User: The target is an MBL fold metallo-hydrolase from Thermodesulfobium, and the site is mostly loops. How does this nanobody sit there?

Target: MEIKTFSVGIFAANCYIVEFDNKGVAIIDPGDEEDKISKELDGKNLKWILLTHGHADHIMGVNSLKNKYNPKVIASIKEKEIIENPELNLSKQFGFSYRVSADLYVQEGIINLDDYRVQILETPGHTPGSVIYIIENYMFTGDTLFKDSIGRTDLPGGDKISMKKTLEKLYKIETDYTVLPGHGPSTSLKYEQKNNPYFFLDL

Starting nanobody: QVQLQESGGGLVQAGGSLRLSCAASGSVTSNDPMGWYRQAPGKQREFVAISRLELTLYAGSVKGRFTISRDNAKNTVYLQMNSLEPEDTAVYYCNVDMYTPDYWGQGTQVTVSA

Predicted complex (target, then binder):
Amino acid sequence: MEIKTFSVGIFAANCYIVEFDNKGVAIIDPGDEEDKISKELDGKNLKWILLTHGHADHIMGVNSLKNKYNPKVIASIKEKEIIENPELNLSKQFGFSYRVSADLYVQEGIINLDDYRVQILETPGHTPGSVIYIIENYMFTGDTLFKDSIGRTDLPGGDKISMKKTLEKLYKIETDYTVLPGHGPSTSLKYEQKNNPYFFLDL
Amino acid sequence: QVQLQESGGGLVQAGGSLRLSCAASGSVTSNDPMGWYRQAPGKQREFVAISRLELTLYAGSVKGRFTISRDNAKNTVYLQMNSLEPEDTAVYYCNVDMYTPDYWGQGTQVTVSA
């Protein structure tokens, strides 16, 4: 499994292109710049789009990629209202109306993309339907956990109490993962459990 | 760690122009989104314009009238405001969106008289 990272759009959201050994591709959070993403897909089979949450800067490439490649779009059932509503996904406040529908709505548990296991953790706080995807040793945390920080909880649908519970859940994970966040550099879960002040501060 | 110093606000007649500037200190680079929001009395803060690298984005209400520009050597963003209308009256806030944390200036008042 190979992963390519692109910082896309005005808000510098991380888009992850995951190529599986069978040449199937999943994209996590195609936030913008579909033509840049498409160049990386040359000769590859884009089969899935996985959304960590529904804010505009993580979803604005979805519809173009759907039209071009017809992948299955996957999102949490608890994020459905946000991805479908330009006011809730914050696209309207930036002067445009963008909305997305998922083809498969998921919840906490395990799904399979062909033979590849994807674990889904529900991690509310930044948004009500924020999720983390775990594939092999990689943890795609969206805007929940960053290197040395966490996602803000003061936007519509954000909730400090939910984020505190989410952090307690993440703190209890014993397996180390490479953390691939929605913004900024990669890190590891063990590093963040030890060093990230938000695991020890009251929110 | 990041400080934002705004200038250029004031009183202007409708149809007039103003240029706002915001100098950022600290570890800000051209890869960090930087721009302007505004808040009129009794209203929520709203997006105006933002710049990152070669990208710009404008609120619909200001597109074609306002221009954001950036001097990366000085870590300074500018907002050229032309064809000002009374509805543009607000406190204008500079923002650097480093996603954790956001940094905000103290704001500069722009008043557009009829």

Advisor: The structures and binding effects described here are plausible, but all are computed rather than measured. Numbering runs sequentially along each chain, without an antibody scheme.

Binder P33 in CDR1 and I50, R52, L55 and L57 in CDR2 gather around the target's G9 to A12 stretch. Binder F47 and L57 meet target F94. In CDR3, Y99 lies against target F146, H183 and G184, while D102 forms a salt bridge with target R152.

User: What do the binder mutations P33K and L57I do?

Advisor: Computed binding goes down sharply. Originally, P33 rests on target F11, and L57 on target I10, F94 and F96. The variant has no reliable pose. Lysine may suit this greasy surface poorly, but the round does not separate the two mutations.

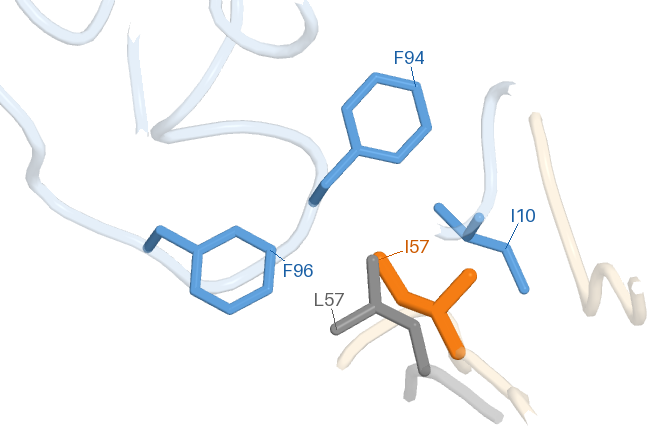
L57I beside target I10, F94 and F96, with the old side chain gray, the new one orange and target residues blue. In every panel, a dashed line is a polar contact in that particular model; the text follows the consensus of the predictions, so the two can differ.

User: What about Y99P?

Advisor: It ranks worse than the start, which remains the running best. Proline keeps tyrosine's contacts with target F146 and H183 but loses G184, suggesting that its small ring covers this patch less well.

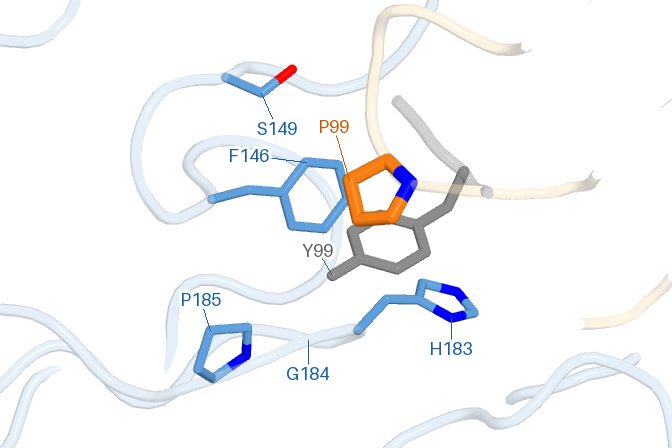
Y99P near target F146, H183 and G184.

User: And P33D?

Advisor: It is predicted to bind far worse. Proline's nonpolar ring against target F11 gives way to a carboxylate, and the binder cannot be placed with confidence. Burying a charge beside phenylalanine is probably costly, which would also fit the earlier lysine variant.

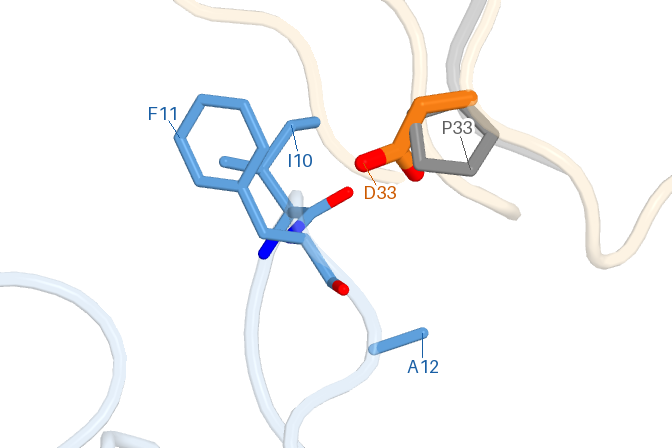
P33D laid onto the earlier pose, near target I10, F11 and A12.

User: How does T56I fare?

Advisor: It ranks better and becomes the running best. Both side chains only graze target I10, so local contacts do not explain the gain. Elsewhere, binder Y37 gains a hydrogen bond to target R152 and binder M98 meets target F11, while the D102 salt bridge is lost.

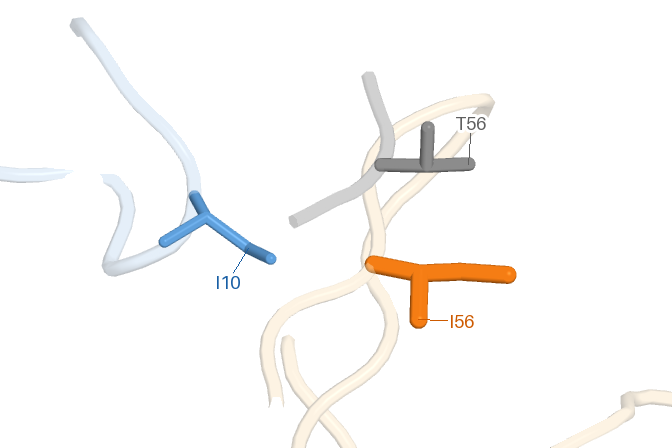
T56I beside target I10.

User: What happens with I50L and R52Q?

Advisor: Computed binding falls steeply. In the running best, I50 touches target I10 and F11, while R52 hydrogen-bonds to the target's G9 backbone and lies along I10 and A12. No dependable pose emerges afterward. Glutamine's shorter reach or leucine's different branching could be responsible.

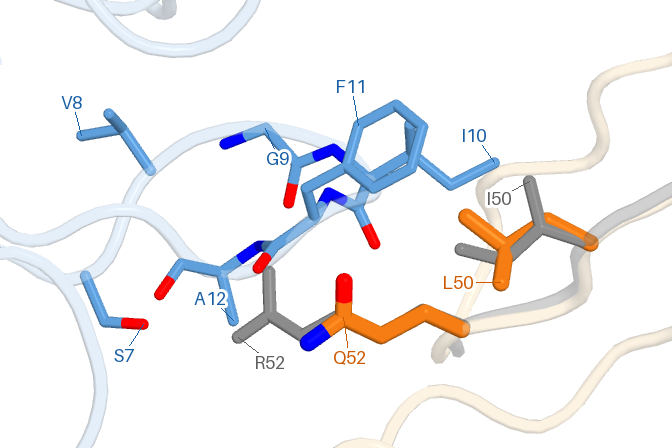
R52Q and I50L laid onto the earlier pose, along target S7 to A12.

User: And L55I with P101R?

Advisor: The pair ranks about the same and is not kept. Isoleucine preserves leucine's contacts with target G9 and I10. P101 sits against target I150, R152 and Y198, whereas arginine only brushes R152. The binder's D102 salt bridge returns, perhaps offsetting that loss.

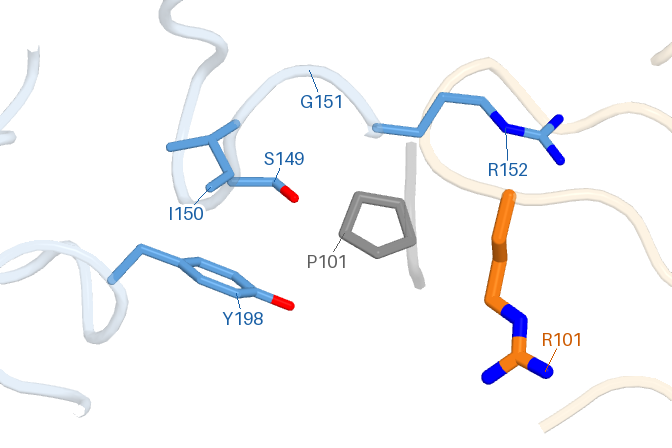
P101R near target I150, R152 and Y198.

User: What does L55K do?

Advisor: It is predicted to bind more weakly. Lysine retains the contacts with target G9 and I10 and adds a salt bridge to target E33. However, binder Y37 loses target R152, and binder M98 loses target F11. Those losses may outweigh the new charge pair in this setting.

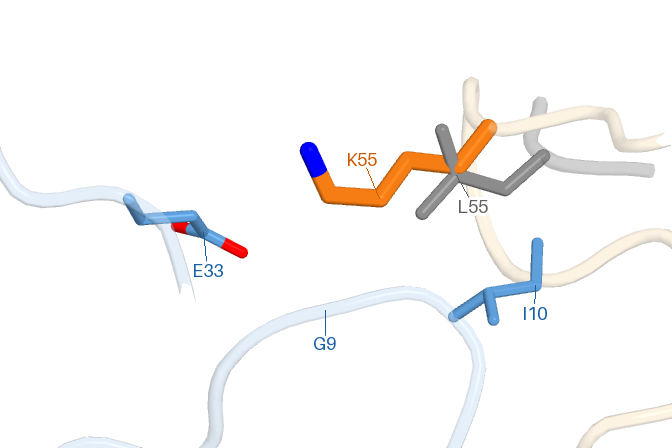
L55K with target G9, I10 and E33.

User: What about D102E?

Advisor: Computed binding goes down. In the running best, aspartate hydrogen-bonds to target S149 and Y198. The longer glutamate pairs with target R152 instead, and binder Y37 and M98 again lose their partners. Keeping the charge does not guarantee keeping the surrounding network.

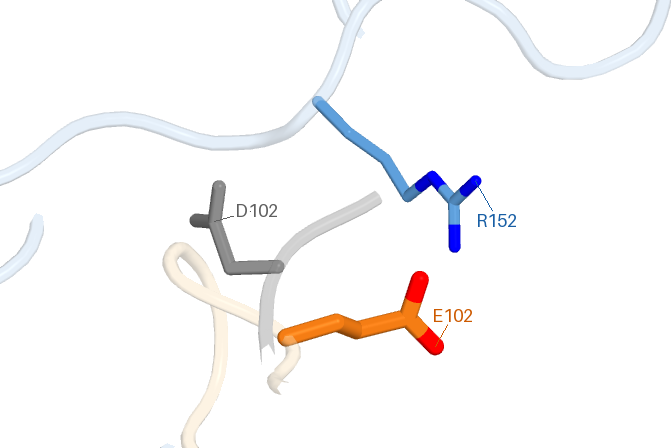
D102E beside target R152, with the old binder laid onto the new pose.

User: How do L57H and Y99K fare together?

Advisor: They rank far worse. The pose shifts, and histidine gains a hydrogen bond to the target's F94 backbone but gives up leucine's contacts with target I10 and F11. Lysine keeps target H183 but loses tyrosine's contact with F146 and its backbone bond to R152. Reduced hydrophobic coverage at either position could matter.

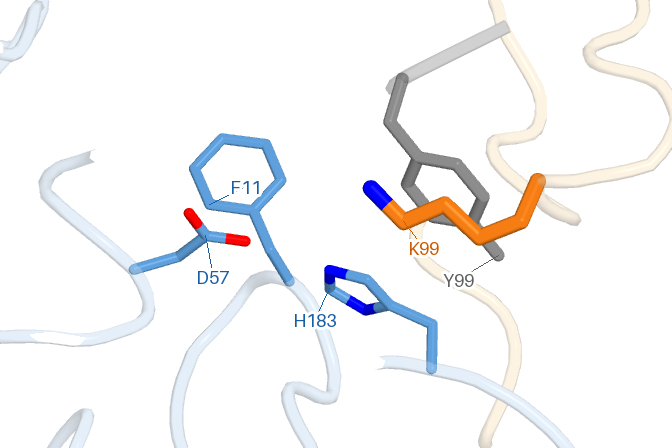
Y99K near target F11, D57 and H183, with the old binder laid onto the new pose.

User: And D97L with M98R?

Advisor: Computed binding goes up, and both join T56I in the running best. D97 has no stable target partner, but leucine settles against target F11. Position 98 lets go of target F11 and R152, while binder Y99 gains hydrogen bonds to target H183 and the F11 backbone. Leucine plausibly suits the aromatic ring, though neither mutation is tested alone.

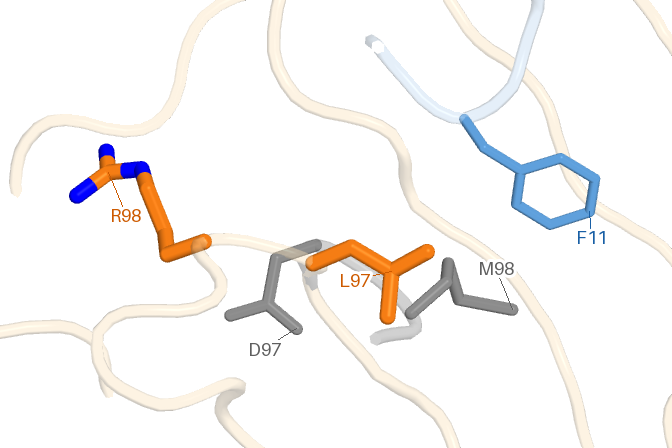
M98R and D97L near target F11, with the old binder laid onto the new pose.

User: What comes of R52N and T100E?

Advisor: The variant is predicted to bind far more weakly. R52 hydrogen-bonds to target S7 and the G9 backbone, and T100 touches target K147 and P185. Their replacements leave the pose uncertain. Asparagine may be too short to stand in for arginine, although glutamate could contribute too.

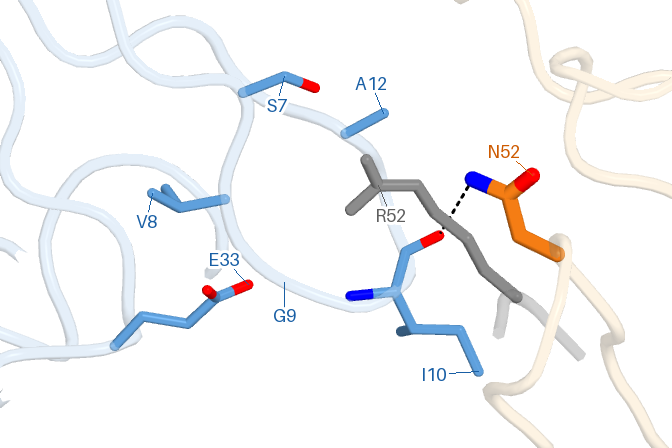
R52N near target S7, G9, I10 and A12.

User: What about L57F, Y58N and Y99P?

Advisor: Together they rank far worse. Beforehand, L57 contacts target I10, F11 and F94, Y58 skims target Q93 and F94, and Y99 covers target F146 and H183. Afterward, no convincing pose is found. Proline cannot supply tyrosine's hydrogen bonds, but the other mutations may share the blame.

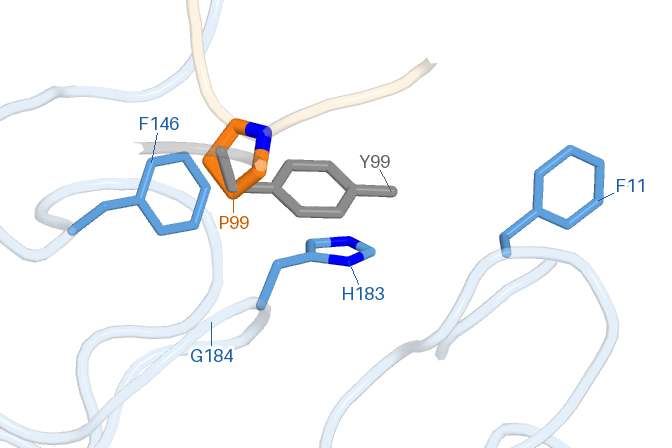
Y99P among target F11, F146, H183 and G184.

User: And P101G?

Advisor: It is predicted to bind worse. Proline has only a glancing contact with target S149, and glycine has no consistent partner. Farther away, binder P33, I50 and L57 lose contacts with target A12, F11 and I10, respectively. A more flexible CDR3 may change how the binder sits.

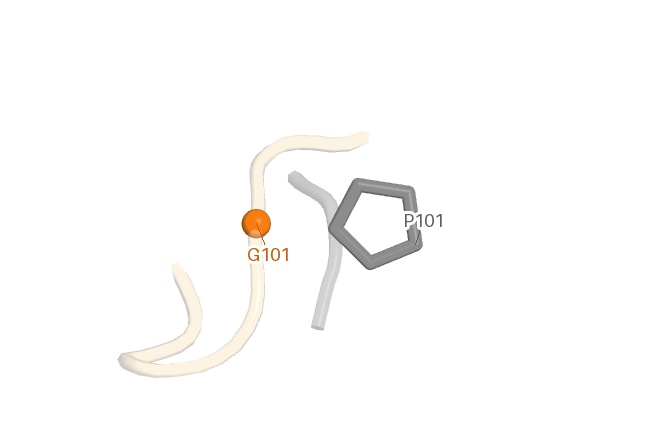
P101G with the old binder laid onto the new pose and no target residue close enough to draw.

User: How does P33I do?

Advisor: Computed binding drops a long way. Isoleucine keeps proline's contact with target F11 but loses A12, and the pose moves. Binder R52, L55 and L57 lose target S7, G9 and I10, respectively. With these neighbors, the branched side chain seems to unsettle CDR2.

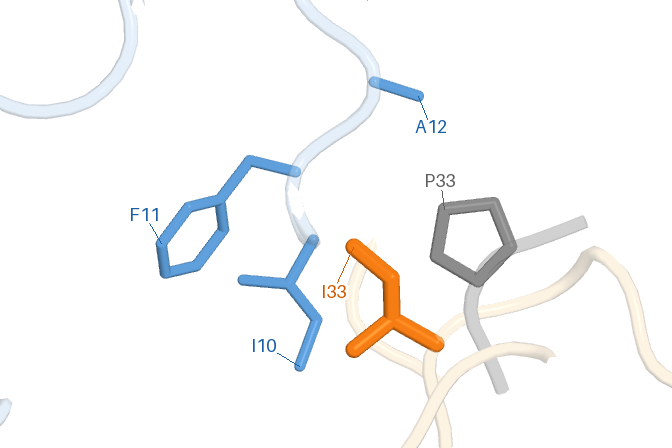
P33I beside target I10, F11 and A12.

User: What happens with R52K and L97R?

Advisor: The pair is predicted to bind much worse. K52 still touches target I10 but lacks arginine's hydrogen bonds to target S7 and G9. R97 stays on target F11 but brings positive charge near target R152. Both the missing bonds and the repulsion could hurt.

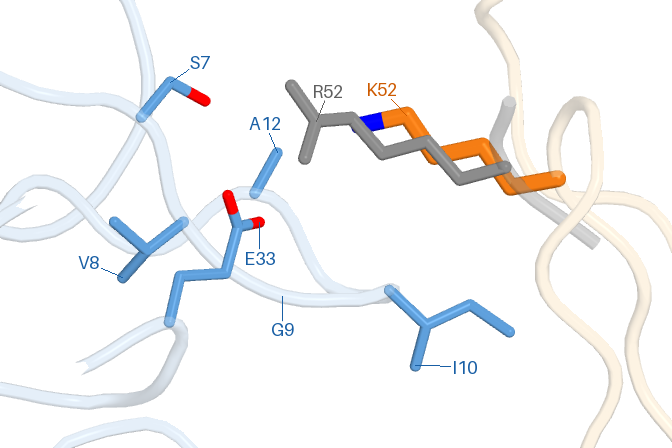
R52K near target S7, G9, I10 and A12.

User: And Y99T?

Advisor: It ranks far worse. Threonine still contacts target F146 and H183, but the hydrogen bonds to H183 and the F11 backbone disappear. Its hydroxyl probably cannot reach as far as tyrosine's, and new hydrogen bonds from binder T100 do not make up the difference.

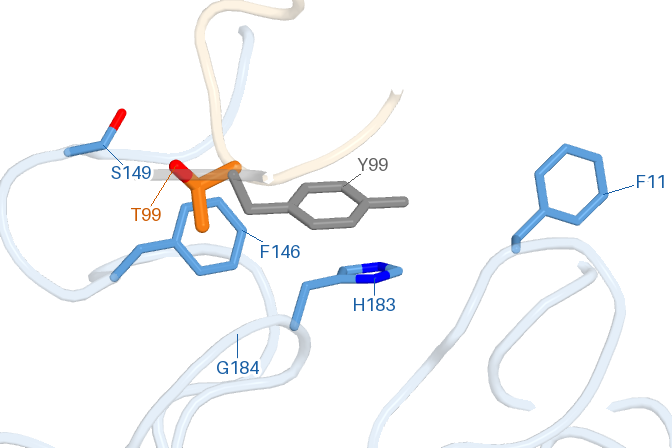
Y99T near target F11, F146 and H183.

User: What do E54D and I56T do?

Advisor: Computed binding goes down markedly. Neither acid at position 54 has a lasting target contact, and position 56 still just grazes target I10. Binder Y99 loses its hydrogen bond to target H183. The direction fits the earlier preference for I56, but the contacts hardly explain the size, and E54D may contribute.

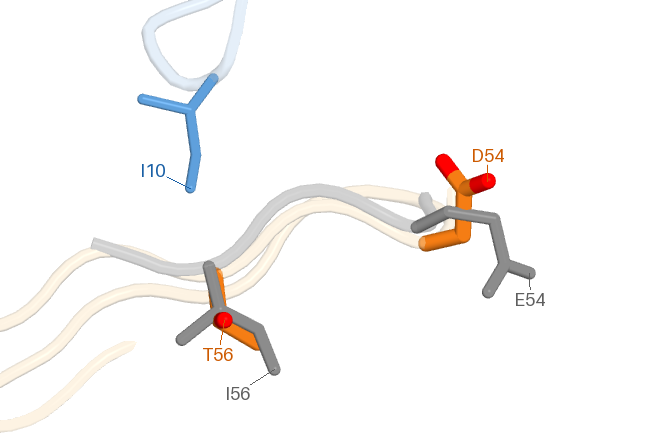
I56T and E54D with target I10.

User: What about P33I, L55K and P101G together?

Advisor: The combination is predicted to bind more tightly and becomes the running best, although each mutation ranks worse alone, P33I by a wide margin. In a shifted pose, I33 keeps target F11 but loses A12, K55 adds a salt bridge to target E33, and G101 brushes target R152. Binder R52 trades its bond to target S7 for one to the I10 backbone, and binder D102 pairs with target R152. Perhaps a looser CDR3 accommodates a placement that suits both I33 and K55.

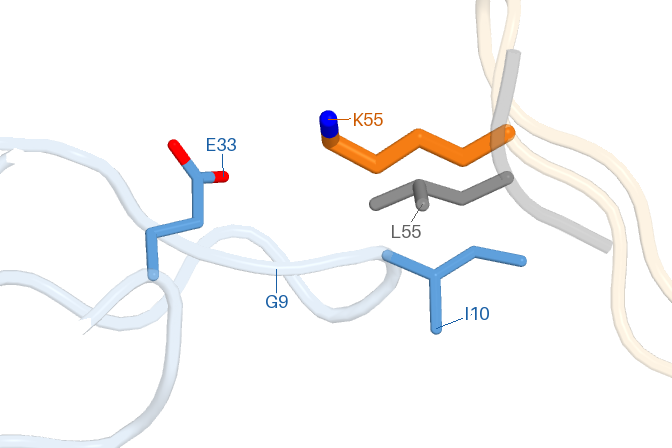
L55K beside target G9, I10 and E33.

User: Which design is best overall?

Advisor: That last one, carrying P33I, L55K, T56I, D97L, M98R and P101G. It is predicted to bind far better than the start, with a confidently modelled interface.

Final nanobody: QVQLQESGGGLVQAGGSLRLSCAASGSVTSNDIMGWYRQAPGKQREFVAISRLEKILYAGSVKGRFTISRDNAKNTVYLQMNSLEPEDTAVYYCNVLRYTGDYWGQGTQVTVSA

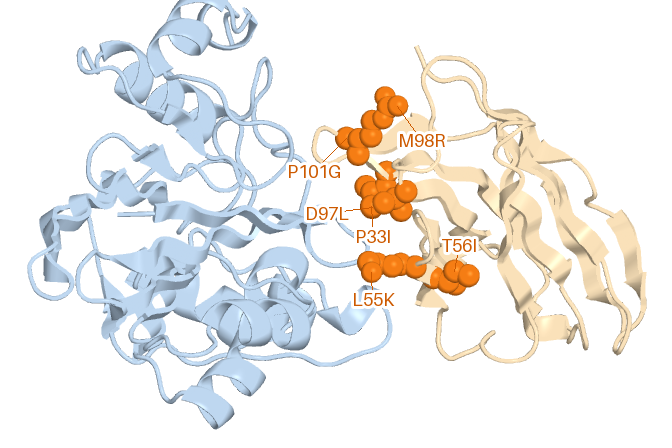
The final complex, with the target pale blue, the binder pale orange and side chains that differ from the start as orange spheres.

User: What does this target want from a binder?

Advisor: The predictions favor nonpolar cover for target I10, F11 and F94. Binder I33, I50 and L97 surround F11, with I50 also reaching I10, while binder F47 and L57 cover F94. They also favor long side chains that combine packing with hydrogen bonding: binder R52 along the target's G9 and I10 backbone, and binder Y99 over target F146 and H183, though its hydrogen bonds vary with the pose.

Binder D102 pairs with target R152, and binder K55 with target E33, but that lysine is favored only alongside I33 and G101. Isoleucine is preferred at binder position 56 despite little direct contact.

The predictions argue against charge at binder position 33, against replacing R52 or Y99 and, less certainly, against positive charge near target R152. They also favor judging mutations in combination, since a side chain that ranks worse alone can belong to a better design when other positions change with it.